# Swaps in an antibody Fv against an archaeal eL8-family protein

The target was the ribosomal protein eL8/eL30/eS12/Gadd45 domain-containing protein from Candidatus Woesearchaeota.

Target sequence: MKKAGAKGIKAEKIKEYLDQRRLVIGTDRTISSLKRGRLEAVFITTNTPERVIKDIRHYAGISNAKVVPLKIPNEEFGIVCKKQYPISVAGVVKA

Starting Fv, numbered sequentially along each chain: VH: QVQLQQSGAELVKPGASVKLSCKASGYTFTSHFLNWVRQRPEQGLEWIGWIYPKYGLTQYNEKFKGKATLTTDTSSSTAYMQLSRLTSEDSAVYFCARTDSTGVLLYWGQGTLVTVSA VL: DIVMTQSPATLSVTPGDRVSLSCRASQSIDDDLHWYQQKSHESPRLLIKYATELLSGIPSRFSGSGSGSDFTLSINSVEPEDVGVYYCQNDDSSPLTFGAGTKLELK

In silico complex, binder last:
Amino acid sequence: MKKAGAKGIKAEKIKEYLDQRRLVIGTDRTISSLKRGRLEAVFITTNTPERVIKDIRHYAGISNAKVVPLKIPNEEFGIVCKKQYPISVAGVVKA
Amino acid sequence: QVQLQQSGAELVKPGASVKLSCKASGYTFTSHFLNWVRQRPEQGLEWIGWIYPKYGLTQYNEKFKGKATLTTDTSSSTAYMQLSRLTSEDSAVYFCARTDSTGVLLYWGQGTLVTVSA
Amino acid sequence: DIVMTQSPATLSVTPGDRVSLSCRASQSIDDDLHWYQQKSHESPRLLIKYATELLSGIPSRFSGSGSGSDFTLSINSVEPEDVGVYYCQNDDSSPLTFGAGTKLELK
């Protein structure tokens, strides 16, 4: 039996965010939304560039958004988000 | 230079299976999505599915689940599509295509004609 | 599934004409719309990605516009080599879907 780990549980949750149209995909769009205070959480991957992580943590601190480090690389996260390209950063819009 | 070389035309009987190949060169085979697209005579393009060779992950158009099976051989940089239980409705040209870094189908193979004839 | 509706089905033109090809999605797909050209006996060729981004190497007479559900491919002065079928493609969600195509032919 496969472990019901972060990948399986987070993948299902990410798909829910996609269906609800609450997921902002991509570094630039996520940072822009974060600066506007629109996000409750931001996902980063194991290989998100360090300079991007620094920016994300800075703006998330100002807007009280949670930074959630995923345990998968950006190519797998792209697949979870149903995209055929790597995704290093994605944000969840406040309900 | 990215190239996708597809196998030659197939003439098969109804009920048979066929396995089409798409040999990739000019890029890192394991790190890009490879898609398959069908074009029936006088009809448009239909997306079949993709495979990501590094992880062996696939996504299929629901219409082709049970019909198409996507696999790869990373040692030869070759993608395969098996089509099963063929009928005349499966007669078509089948393309493989690789996405660019933004997820758009940029590089296309030359297509493989499959003809299903009694 | 998102249905992509292209019109007209066939467009007969004279070289030098300015033409517009329409593509409508059955629901909003933002700018996740790509245009392809397919000439006789060839593979599809990507022309425009994300509604408006002209690919490198594609002649500047081609342009794309629109967002949401209504999209247009324009050719500001048709050349004889532009004969072929033009497809729009949805990339917003699975499955990826194509329009039925607009055939561009010379009169």

All structures and binding effects here were computed, not measured, and may be mistaken.

1. With the starting Fv as the reference, the first mutant combined heavy-chain F to A at position 33, heavy-chain T to V at position 99 and light-chain D to S at position 91. F33 had rested against target I79 and Q84, T99 against Q84, and D91 had grazed target K83. The set was predicted to impair binding. No reliable complex emerged, and although losing the F33 ring was a plausible cause, no swap could be singled out.

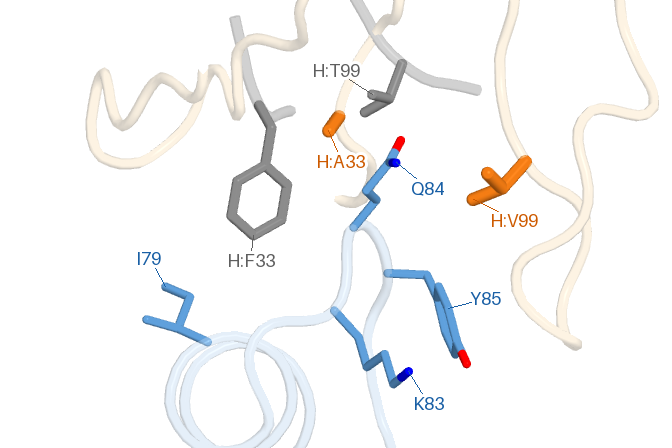
Heavy-chain F to A at position 33 and T to V at position 99, old side chains gray and new ones orange, with target I79, K83, Q84 and Y85 in blue. These views use one predicted model apiece and draw its polar contacts as dashes; the text follows the consensus of the predictions, so the two can differ.

2. Next came heavy-chain Y to H at position 55 and T to P at position 102, with light-chain D to A at position 92. Y55 had hydrogen-bonded to target E75 and lain against E75 and E76, while T102 had brushed target Y85, and D92 target R21 and K83. This mutant was predicted to impair binding severely. Its placement was uncertain, leaving the cause open, though proline might have distorted CDR-H3.

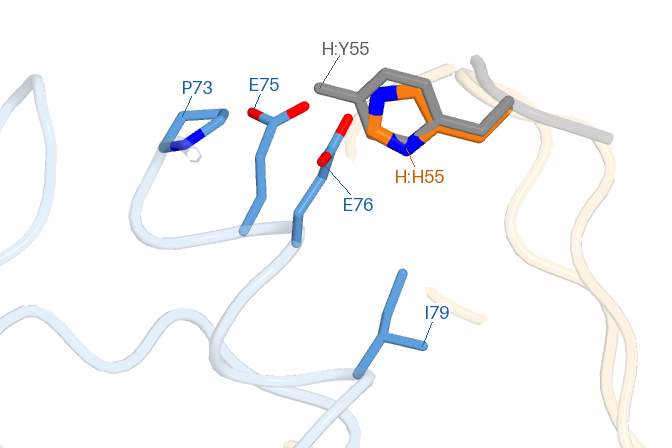
Heavy-chain Y to H at position 55, overlaid on the reference pose, with target E75, E76 and I79.

3. Light-chain D to Y at position 92 was tried alone, replacing a residue that only skimmed target R21 and K83. Predicted binding was essentially unchanged, so the reference stayed. The tyrosine did hydrogen-bond to R21, but that gain may have been offset by removing a negative charge near two basic residues.

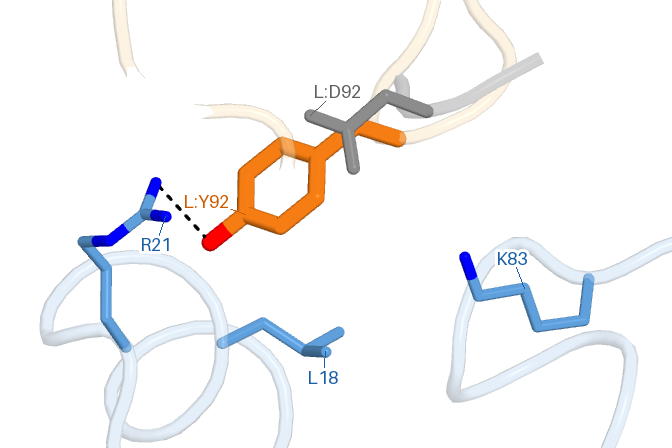
Light-chain D to Y at position 92, with target L18, R21 and K83.

4. Heavy-chain W to A at position 50 removed an indole that had lain against target I79 and Q84. The swap was predicted to impair binding greatly, and no convincing bound arrangement was found. A methyl group probably could not replace the broad surface that tryptophan offered those residues.

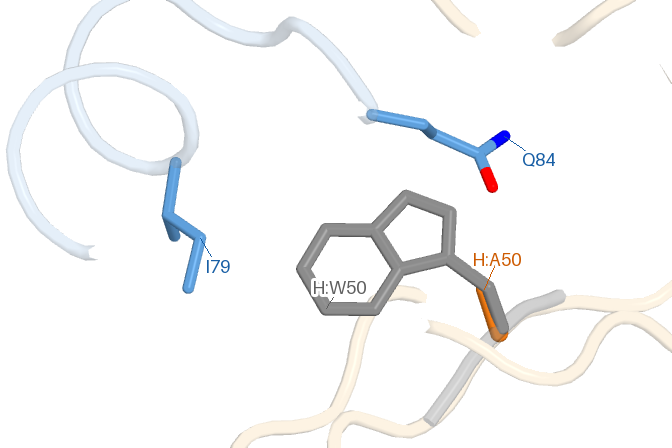
Heavy-chain W to A at position 50, overlaid on the reference pose, with target I79 and Q84.

5. This mutant joined heavy-chain T to V at position 99 with light-chain D to Y at position 92 and P to V at position 95. T99 had contacted target Q84, D92 had lightly met target R21 and K83, and P95 had no lasting target contact. The combination was predicted to improve binding and became the reference. V99 still met Q84, and Y92 both hydrogen-bonded to R21 and leaned on it. Light-chain D31 gained a salt bridge to target R29 and light-chain S94 reached target K82, while heavy-chain W50 lost contact with target I79. Since Y92 alone had been neutral, one or both valines probably contributed, perhaps by shifting how the loops sat.

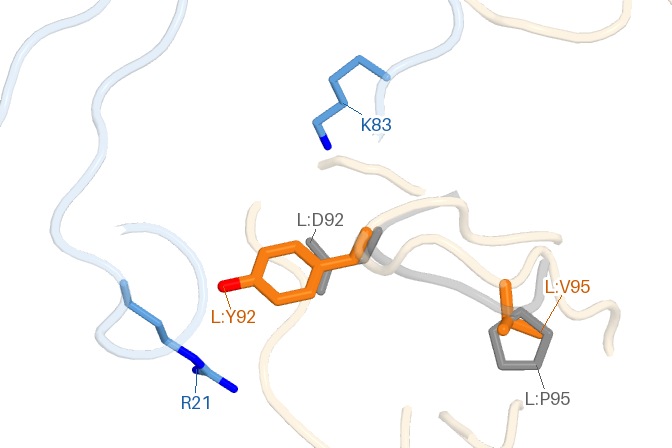
Light-chain D to Y at position 92 and P to V at position 95, with target R21 and K83.

6. Three heavy-chain swaps followed: Y to G at position 52, Y to K at position 55 and S to T at position 101. Both tyrosines had hydrogen-bonded to target E75, Y55 also to E76, and S101 had grazed target Y85 and P86. Together they were predicted to impair binding sharply, and the complex could not be modelled with confidence. Lysine might seem suited to glutamates, but any attraction was plausibly outweighed by losing two rings and loosening the loop with glycine.

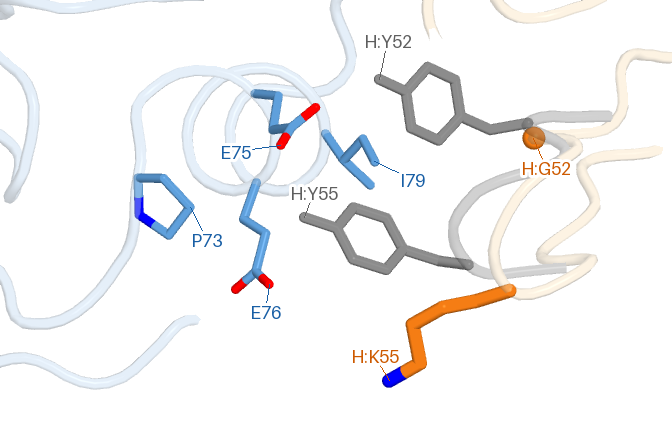
Heavy-chain Y to G at position 52 and Y to K at position 55, overlaid on the reference pose, with target E75, E76 and I79.

7. Heavy-chain G to A at position 103 added a methyl group where glycine had only just reached target Q84 and Y85. It was predicted to impair binding. Alanine made fuller contact with both residues, but light-chain D31 lost its salt bridge to target R29, and light-chain Y92 its hydrogen bond to target R21. The extra bulk may have nudged the target away from the light chain.

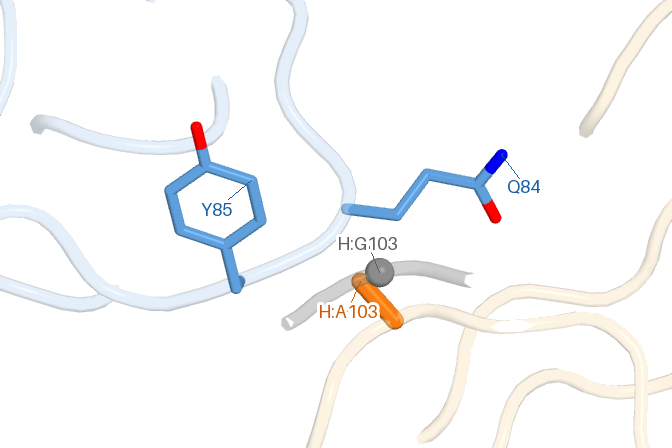
Heavy-chain G to A at position 103, with target Q84 and Y85.

8. Heavy-chain T to Y at position 102 was combined with light-chain S to A at position 28 and Y to R at position 50. T102 and Y50 had made glancing contact with target Y85, and S28 with target R21. The mutant was predicted to impair binding heavily. It gave no dependable structure, and those faint earlier contacts did not explain so large an effect.

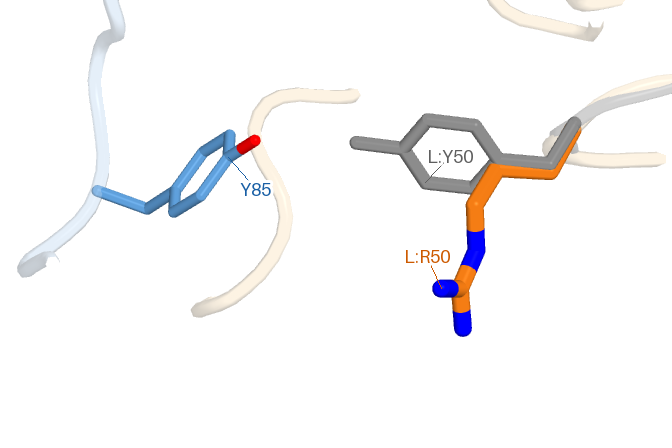
Light-chain Y to R at position 50, overlaid on the reference pose, with target Y85.

9. In CDR-H3, heavy-chain T to L at position 102 accompanied G to A at position 103. Both old residues had brushed target Y85, and G103 also Q84. The pair was predicted to impair binding severely, with no clear docking geometry. Alanine alone had cost less, suggesting that leucine added to the crowding beside Y85.

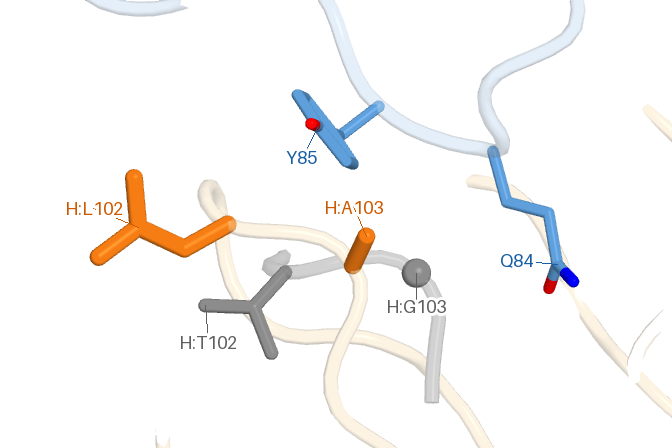
Heavy-chain T to L at position 102 and G to A at position 103, with target Q84 and Y85.

10. Another heavy-chain mutant carried F to V at position 33, N to L at position 35 and T to F at position 102. F33 had covered target I79 and Q84, N35 had hydrogen-bonded to Q84, and T102 had skimmed target Y85. These swaps were predicted to impair binding greatly, and the Fv could not be placed reliably. Leucine's side chain cannot hydrogen-bond and valine offers less surface than a ring, but added bulk at 102 could also have been responsible.

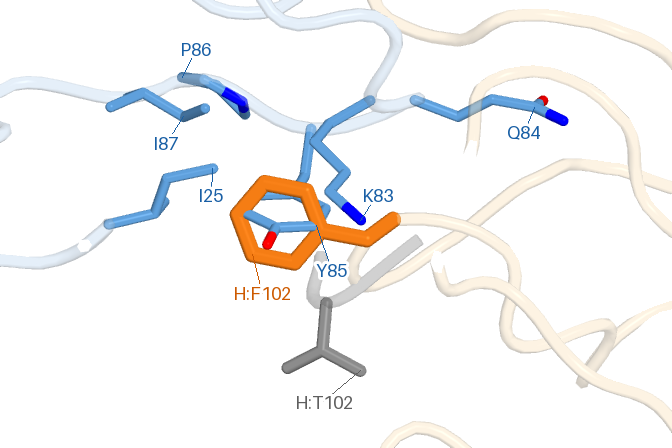
Heavy-chain T to F at position 102, overlaid on the reference pose, with target K83, Q84, Y85 and P86.

11. Heavy-chain V to Y at position 99 and G to S at position 103 came with light-chain Y to K at position 50. V99 had sat against target Q84, G103 had grazed Q84 and Y85, and Y50 had just reached Y85. This set was predicted to impair binding by a wide margin. No trustworthy complex resulted, though two larger side chains might have left Q84 too little room.

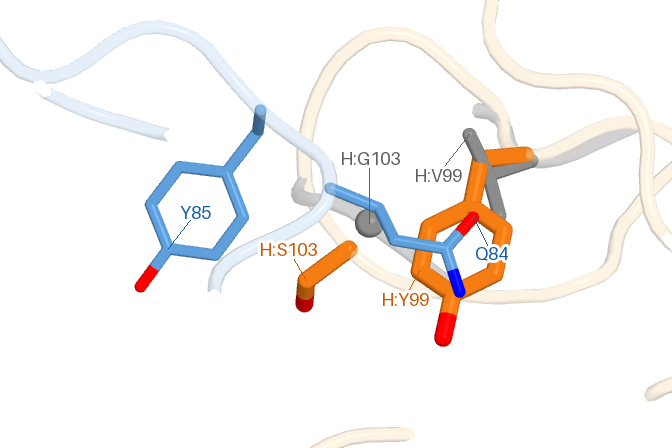
Heavy-chain V to Y at position 99 and G to S at position 103, overlaid on the reference pose, with target Q84 and Y85.

12. Light-chain S to G at position 94 removed a side chain where the binder had pressed against target K82. The swap was predicted to improve binding greatly, and this mutant became the reference. Glycine kept only a faint contact with K82, so the contacts did not explain the gain. It may have relieved crowding or allowed CDR-L3 a more favorable backbone shape.

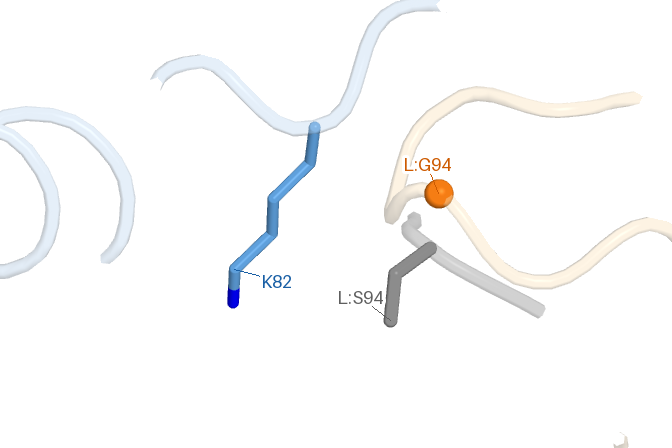
Light-chain S to G at position 94, with target K82.

13. Heavy-chain N to T at position 35 changed the residue that had hydrogen-bonded to target Q84. On its own, it was predicted to impair binding severely, leaving no well-defined complex. Threonine is also polar, but it is shorter and branched, and probably could not reproduce the amide's bond to Q84.

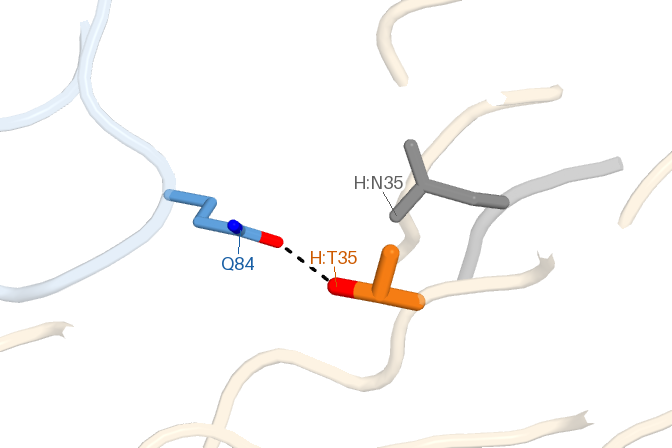
Heavy-chain N to T at position 35, with target Q84.

14. Two light-chain swaps were paired, Y to F at position 50 and G to D at position 94, whose old residues had lightly met target Y85 and K82 respectively. They were predicted to impair binding strongly. F50 had no persistent target contact, and D94 lay against K82 without forming a salt bridge. At target E75, heavy-chain Y52 gained packing, but heavy-chain K54 lost packing and Y55 a hydrogen bond. Restoring a side chain at 94 probably reversed glycine's benefit, although F50 could have contributed.

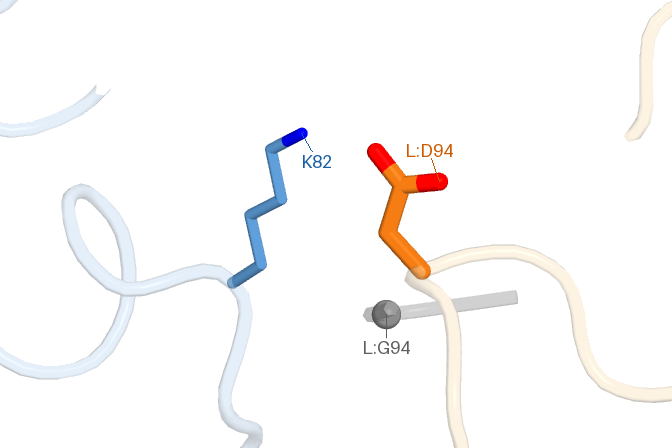
Light-chain G to D at position 94, with target K82.

15. Heavy-chain Y to F at position 52 was paired with heavy-chain Y to L at position 55. Y52 had hydrogen-bonded to target E75, while Y55 had bonded to E75 and E76 and rested on E76 and I79. The mutant was predicted to improve binding and became the reference. F52 lay against E75, L55 only brushed E76 and I79, and heavy-chain W50 regained contact with I79. The lost hydrogen bonds may have been worth little because water competes for glutamates, and the renewed nonpolar contact may have helped. Neither swap was tested alone.

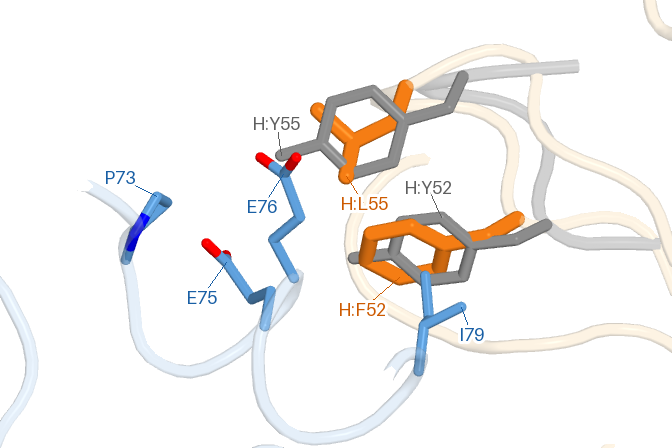
Heavy-chain Y to F at position 52 and Y to L at position 55, with target E75, E76 and I79.

The best design overall was mutant 15, predicted to bind far better than the start, with a confidently modelled interface. It carried heavy-chain F52, L55 and V99 and light-chain Y92, G94 and V95.

Final sequence: VH: QVQLQQSGAELVKPGASVKLSCKASGYTFTSHFLNWVRQRPEQGLEWIGWIFPKLGLTQYNEKFKGKATLTTDTSSSTAYMQLSRLTSEDSAVYFCARVDSTGVLLYWGQGTLVTVSA VL: DIVMTQSPATLSVTPGDRVSLSCRASQSIDDDLHWYQQKSHESPRLLIKYATELLSGIPSRFSGSGSGSDFTLSINSVEPEDVGVYYCQNDYSGVLTFGAGTKLELK

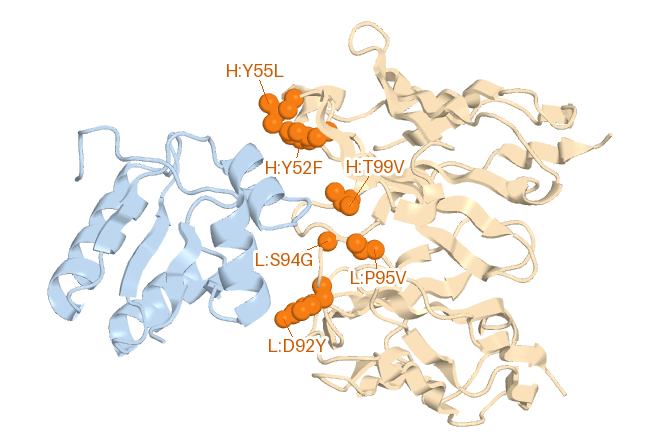
The whole final complex, with the target pale blue, the binder pale orange and side chains that differ from the start as orange spheres.

For this target, the predictions favored a heavy-chain core around target I79 and Q84: aromatic rings at 33 and 50, asparagine at 35 to hydrogen-bond to Q84, and a compact residue such as valine at 99. Single swaps gave the clearest support for W50 and N35. Near target E75, they favored heavy-chain K54 for a salt bridge, flanked by the hydrophobic pair F52 and L55.

On the light chain, the favored design met target R21 with a salt bridge from D30, a backbone hydrogen bond from S28, and both packing and a hydrogen bond from Y92. Light-chain D32 paired with target K83, while glycine was preferred at light-chain position 94, beside target K82.

The predictions argued against shrinking the core aromatics, replacing heavy-chain N35 or enlarging heavy-chain G103. Every mutant that replaced heavy-chain T102 or light-chain Y50 also fared badly, though always alongside other swaps. Near target K82 and Y85, leaving room generally served predicted binding better than adding contact.